Interviewer: The target is a YqcC-like domain-containing protein from Vibrionaceae, and the binder is a nanobody.

Target sequence: MATNTQLVDLLQQLEAQLRHHELWQHTMPSEQALQSTEPFAIDTLHPHEWLQWIFIARMHALVENNQPLPRGFSIEPYFAEAWKQEPHYAELLVTIRTIDELCK

Starting nanobody: QVQLVESGGGLVQPGGSLRLSCVASGFTEFPFSVHTMGWFRQAPGKEREGLSLIESGSGGPTSYSDSVKGRFTISRDNAKNTVYLQMNSLKPEDTAVYYCVALDISLRGVKLYWGQGTQVTVSS

Predicted starting complex, target first:
Amino acid sequence: MATNTQLVDLLQQLEAQLRHHELWQHTMPSEQALQSTEPFAIDTLHPHEWLQWIFIARMHALVENNQPLPRGFSIEPYFAEAWKQEPHYAELLVTIRTIDELCK
Amino acid sequence: QVQLVESGGGLVQPGGSLRLSCVASGFTEFPFSVHTMGWFRQAPGKEREGLSLIESGSGGPTSYSDSVKGRFTISRDNAKNTVYLQMNSLKPEDTAVYYCVALDISLRGVKLYWGQGTQVTVSS
Repeated sequence: MATNTQLVDLLQQLEAQLRHHELWQHTMPSEQALQSTEPFAIDTLHPHEWLQWIFIARMHALVENNQPLPRGFSIEPYFAEAWKQEPHYAELLVTIRTIDELCK
Repeated sequence: QVQLVESGGGLVQPGGSLRLSCVASGFTEFPFSVHTMGWFRQAPGKEREGLSLIESGSGGPTSYSDSVKGRFTISRDNAKNTVYLQMNSLKPEDTAVYYCVALDISLRGVKLYWGQGTQVTVSS
């Protein structure tokens, strides 16, 4: 309950940050892009696309349907590397790291 | 096995409306309500294109392709395991087989389940 409330707040914050940086998309990815079997869909999706269409979508669905949340994942390192030349995305990394810590 | 069964297709005149339905069954690990649902279409000789996605709750976007935005509306009824596509202001270029899709999204990847499709024909 408390963890779910905190996660929803963090997911909403992450969406707001993605929108602020003009990374939130309004058109869905292609069928081919969605069917990637690579981690983070690294071959077909940009990091912010995976975050929006895969991660945020899945976590919201699980919380809103009272389903078990995945635990023990660590996604922040991927984004930290992908955005190492993008210092203005630092707030996104902080939020992502907080999500990793909440779900450890 | 996950099964998606579309209905509501048919022949309609330009400017007309149709409502497609897709009834889902066979989900085992997670209920229907957890899955992102969507509609795709494939016109003769063209690649299958995504039209709209709908999430189970407030966390993800309802999205539309530019070709149908403002004319098509996706909705769902989780109690009936059903997703709908309301299609208004239909044009001849909307003629296609329409497919229901369910996305089983996990951190390890996405699995797509497809229906058999329902034909929509827009002509005079």

Where do they meet?

Designer: On a mostly helical target surface, where hydrophobic W50, W53, I54 and L62 lie among polar E31, R58, N65 and Q67. Numbering is sequential along each chain, not by an antibody scheme. All structures and effects here are computed predictions, plausible but untested. Each variant is compared with the parent, the best design so far.

Interviewer: What does I to L at nanobody position 105 do?

Designer: In CDR3, I105 rests against target I54 and R58, with a backbone hydrogen bond to R58. The modelled interaction gets weaker. The variant has no reliable placement, so contacts cannot explain why.

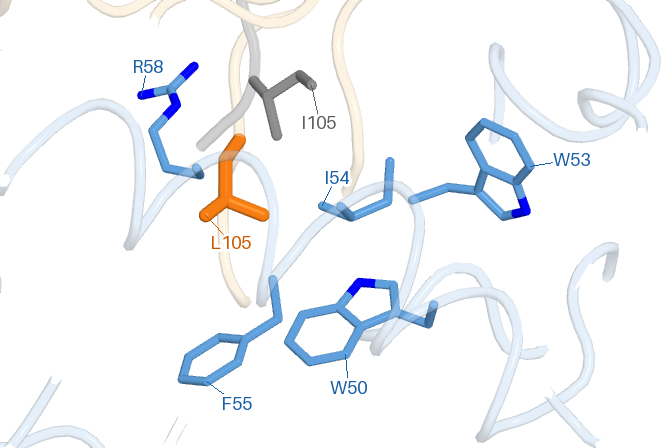
I to L at 105 near target I54 and R58, with the old side chain gray, the new one orange and target residues blue. Only one of the repeated predictions is pictured each time, with dashes for its possible hydrogen bonds; the discussion ignores those that don't recur across predictions.

Interviewer: And L to F at position 53, with S to Y at 106?

Designer: L53 in CDR2 lies against target M28 and W53, while S106 in CDR3 grazes I54 and R58. Together the substitutions weaken the predicted interaction. The pose is uncertain; either ring might crowd the interface.

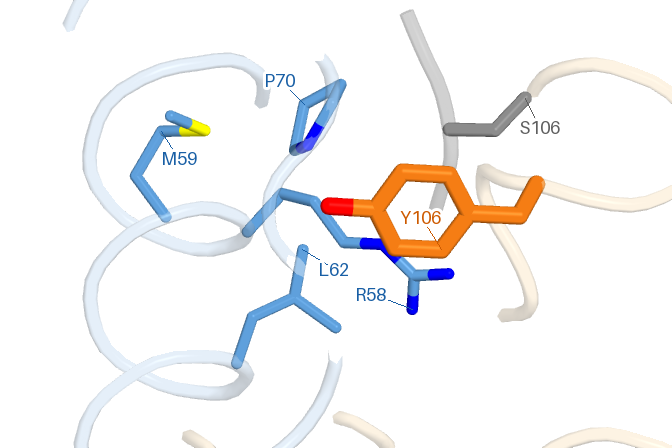
S to Y at 106, overlaid on the parent's pose near target R58, M59, L62 and P70.

Interviewer: What about L to Y at position 112?

Designer: This CDR3 leucine contacts target Q35. With tyrosine, the modelled interaction is weaker. No dependable pose emerges, though a rigid ring may fit poorly here.

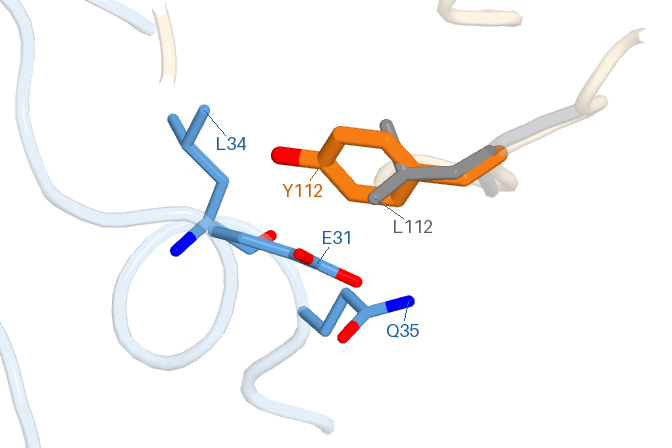
L to Y at 112, overlaid on the parent's pose near target E31, L34 and Q35.

Interviewer: And I to P at position 105?

Designer: That replaces the isoleucine against target I54 and R58, and the computed interaction weakens. The placement is unclear, but proline restricts the backbone and could disturb the hydrogen bond to R58.

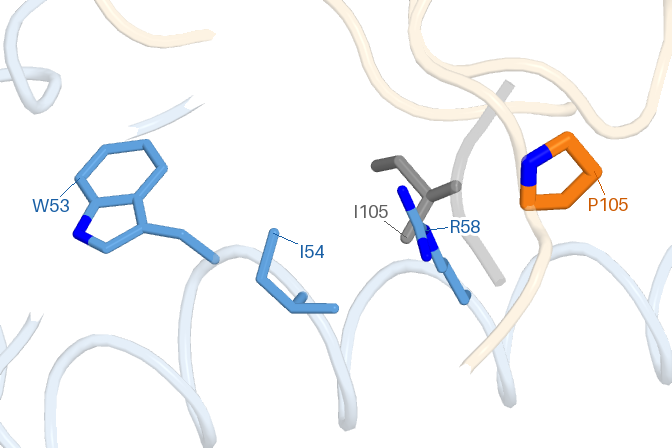
I to P at 105, with target W53, I54 and R58.

Interviewer: How does S to D at position 106 fare?

Designer: The serine only brushes target I54 and R58. The modelled interaction gets stronger, and this variant becomes the parent. Aspartate touches them just as lightly, but binder L107 now meets R58. A negative charge near that arginine probably helps.

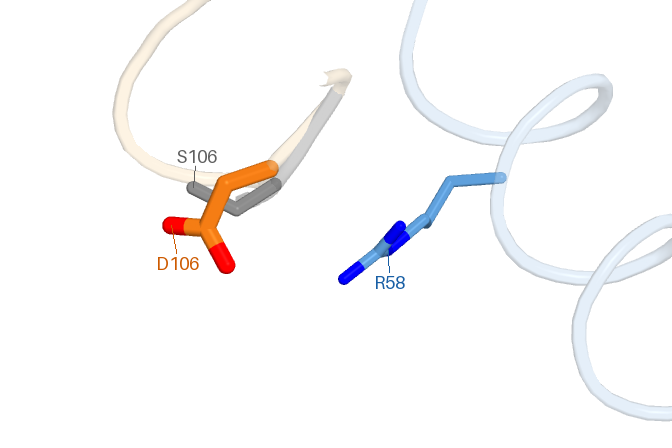
S to D at 106, with target R58.

Interviewer: What about P to R at position 61?

Designer: P61 in CDR2 has no consistent target contact. Arginine strengthens the predicted interaction and is carried forward. It forms a salt bridge with target E15 and lies against W24. Those gains apparently outweigh the like charge of nearby target R19 and a lost contact between binder S56 and target A61.

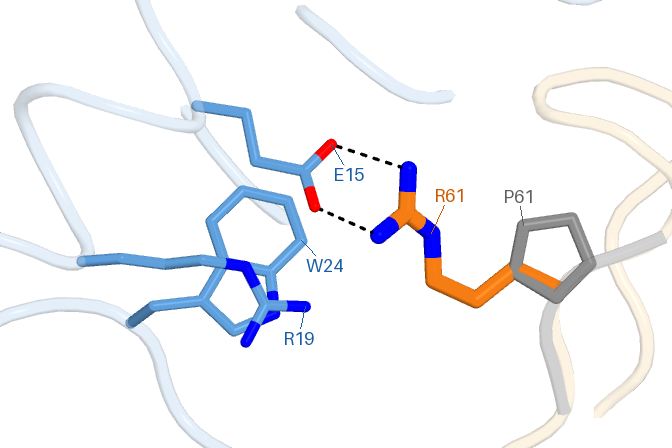
P to R at 61, with target E15, R19 and W24.

Interviewer: And F to L at position 30?

Designer: In this parent, the CDR1 ring covers target R58, L62 and Q67. The modelled interaction comes out weaker. Leucine keeps L62 and Q67 but loses R58, although binder V34 picks up target A61. The smaller side chain probably cannot span the patch.

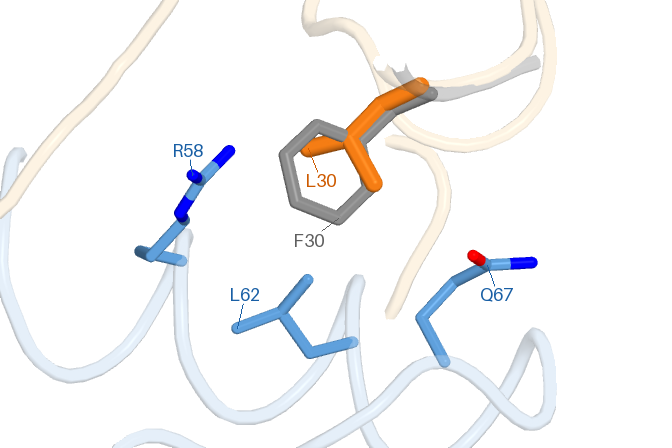
F to L at 30, with target R58, L62 and Q67.

Interviewer: What about F to P at position 30?

Designer: The same ring contacts are at stake, and again the computed interaction weakens. Proline merely skims target R58, which also suggests that this patch needs a broad side chain.

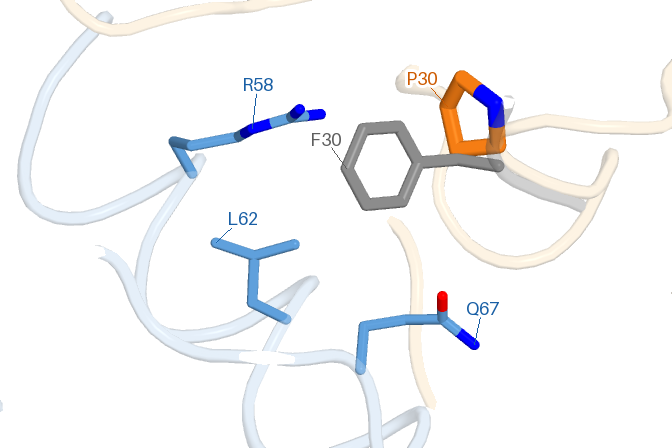
F to P at 30, with target R58, L62 and Q67.

Interviewer: And S to G at position 56, with V to L at 110?

Designer: S56 in CDR2 lightly touches target A61, E64 and N65, as V110 in CDR3 does L34, Q35, S36 and I54. The predicted interaction is about the same, so the parent stays.

G56 makes a backbone hydrogen bond to target N65. L110 settles against target L34 and I54 and bonds backbone to backbone with S36. Binder E55 gains target A57, binder G59 makes a backbone hydrogen bond to E64, and binder L107 trades target R58 for P70. The contacts do not explain why these additions bring no benefit.

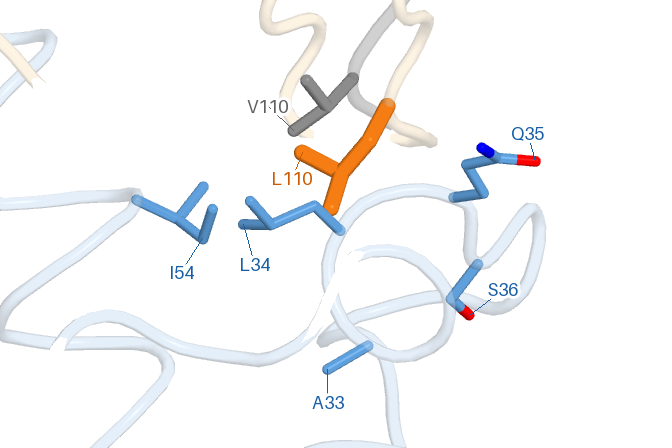
V to L at 110, with target L34, Q35, S36 and I54.

Interviewer: What does V to L at position 34 do?

Designer: V34 in CDR1 sits against target N65 and Q67. The modelled interaction gets far weaker. There is no trustworthy pose, but the space may be too tight for a longer side chain.

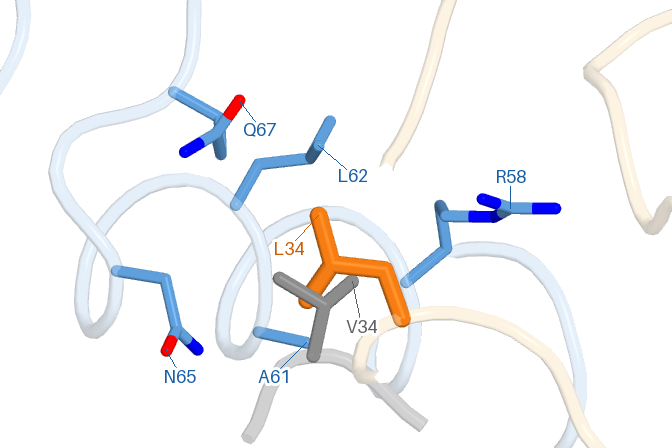
V to L at 34, with target A61, L62, N65 and Q67.

Interviewer: And R to Y at position 61?

Designer: The arginine pairs with target E15 and leans on W24, close to R19. Tyrosine leaves the predicted interaction much weaker. Its placement is unresolved, but it cannot form the salt bridge, a likely reason.

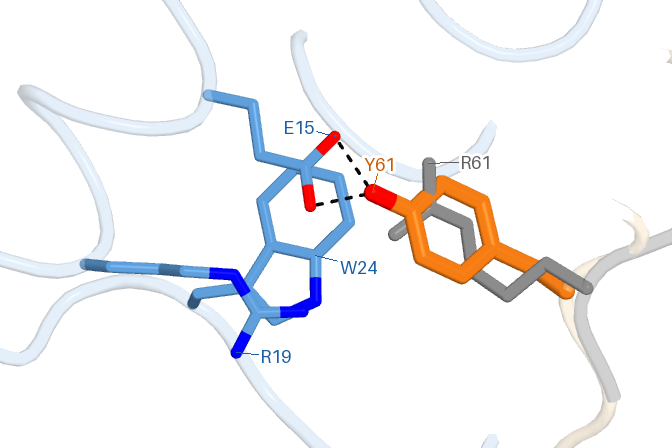
R to Y at 61, with target E15, R19 and W24.

Interviewer: What about I to L at position 105, with L to M at 112?

Designer: I105 contacts target I54 and R58, including the backbone hydrogen bond, and L112 contacts Q35. The modelled interaction gets far stronger, and both substitutions enter the parent.

L105 now lies against target A57 and R58, without that hydrogen bond. M112 reaches target E31 as well as Q35, and binder S56 regains target A61. Flexible methionine may follow the helix surface better while leucine shifts the loop's fit. Yet leucine alone weakened the predicted interaction in the starting design, so its effect may depend on methionine or the intervening substitutions. Neither can take sole credit.

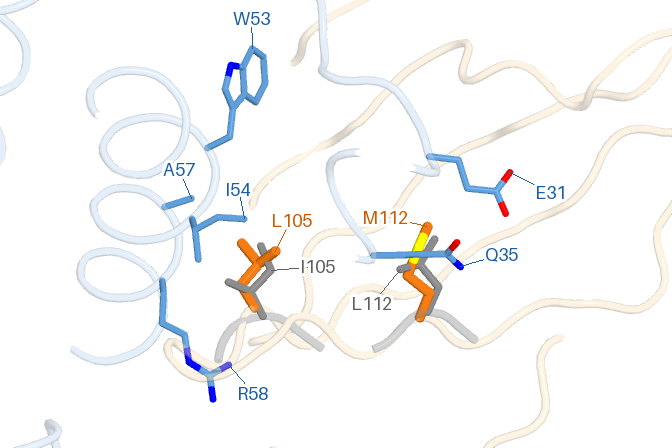
I to L at 105 and L to M at 112, with target E31, Q35, I54, A57 and R58.

Interviewer: How does P to L at position 31 fare?

Designer: This CDR1 proline hardly contacts target Q67. The computed interaction weakens sharply. With no reliable pose, one can only infer that proline helps shape the loop carrying binder F30 and V34.

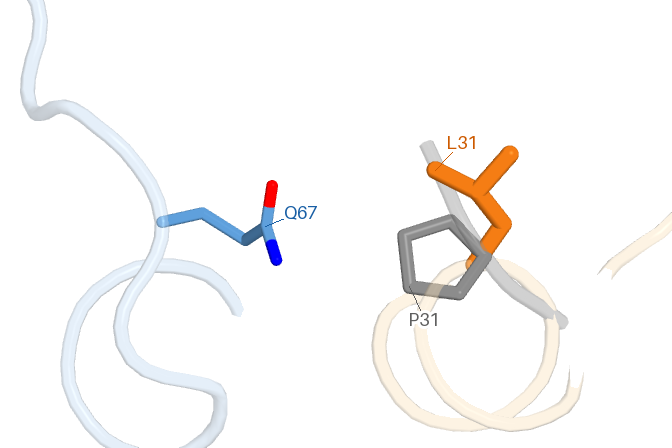
P to L at 31, overlaid on the parent's pose near target Q67.

Interviewer: And G to S at position 109?

Designer: G109 in CDR3 grazes target S36. The modelled interaction is essentially unchanged, and the parent keeps glycine. Serine makes the same faint contact, so it probably adds little.

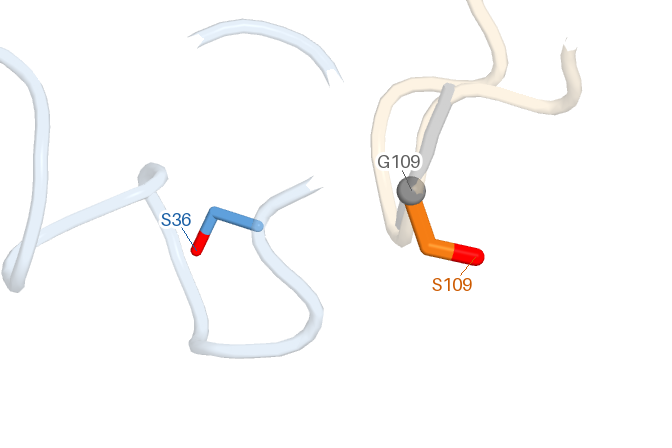
G to S at 109, with target S36.

Interviewer: What about V to S at position 34, with D to Q at 104?

Designer: V34 touches target N65 and Q67, and D104 in CDR3 forms a salt bridge with R58. The predicted interaction becomes far weaker. The pose is uncertain, and lost packing, lost charge or both could be responsible.

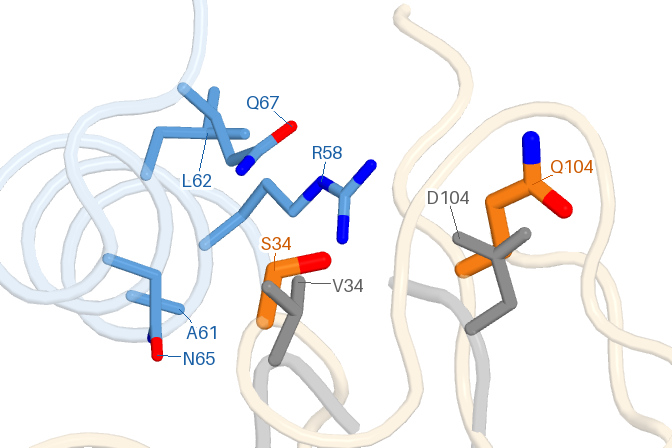
V to S at 34 and D to Q at 104, with target R58, N65 and Q67.

Interviewer: And F to Y at position 30?

Designer: Phenylalanine spans target R58, L62 and Q67. The modelled interaction holds about level, so the parent stands. Tyrosine covers the same residues, suggesting that the ring matters and the hydroxyl is simply tolerated.

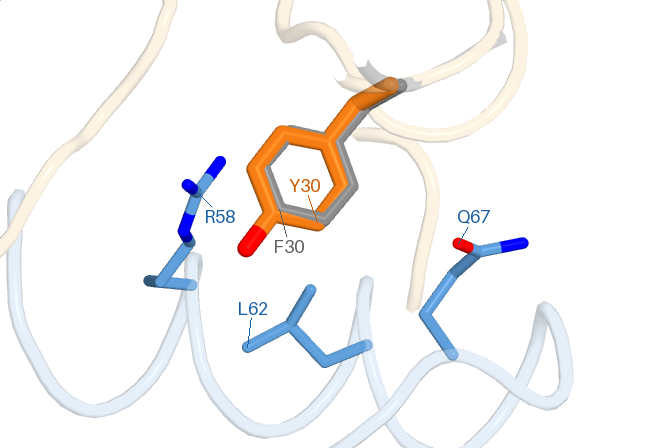
F to Y at 30, with target R58, L62 and Q67.

Interviewer: What about D to Y at position 104, with V to L at 110?

Designer: D104 pairs with target R58, while V110 brushes L34 and I54. The computed interaction is much weaker, with no dependable placement. Because L110 was tolerated in another pairing, the lost salt bridge is the likelier cause, though no variant isolates it.

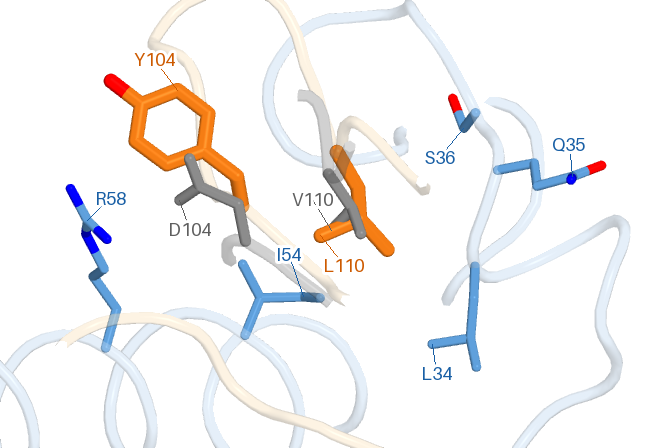
D to Y at 104 and V to L at 110, with target L34, S36, I54 and R58.

Interviewer: Which design comes out best overall?

Designer: The one combining P to R at 61, I to L at 105, S to D at 106 and L to M at 112. Its modelled interaction is far stronger than the start's, and its interface is confidently predicted.

Final nanobody: QVQLVESGGGLVQPGGSLRLSCVASGFTEFPFSVHTMGWFRQAPGKEREGLSLIESGSGGRTSYSDSVKGRFTISRDNAKNTVYLQMNSLKPEDTAVYYCVALDLDLRGVKMYWGQGTQVTVSS

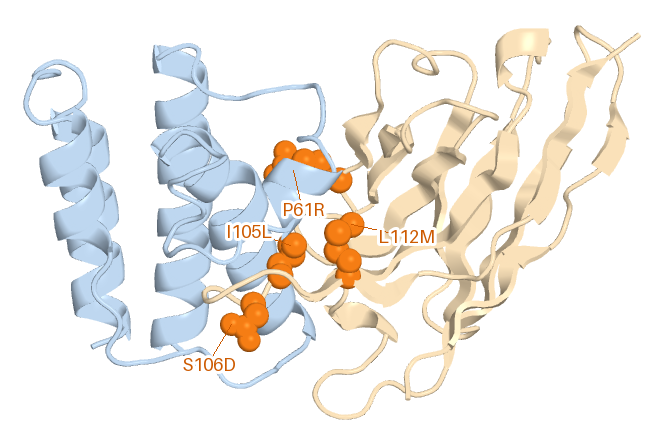
The final complex, with the target pale blue, the binder pale orange and side chains that differ from the start as orange spheres.

Interviewer: So what does this target want from a binder?

Designer: The predictions favor surrounding target R58 with acidic D104 and D106, hydrophobic L105 and L107, and an aromatic ring at binder position 30. They favor L105 together with M112, which lies along target E31 and Q35, plus arginine at 61 facing target E15 and W24. In CDR1 they favor keeping P31 and compact V34.

Other modelled contacts complete the interface: binder L107 meets target W50 and F55, binder L53 meets M28 and W53, binder S33 and S56 hydrogen-bond to N65, and framework F40, R48 and W114 gather around target E31.

The predictions argue against leucine or proline at binder position 30, leucine at 31 or 34, proline at 105, and tyrosine at 61 or 112. On the evidence of paired substitutions only, they also discourage rings at 53 and 106, serine at 34 and removing the charge at 104.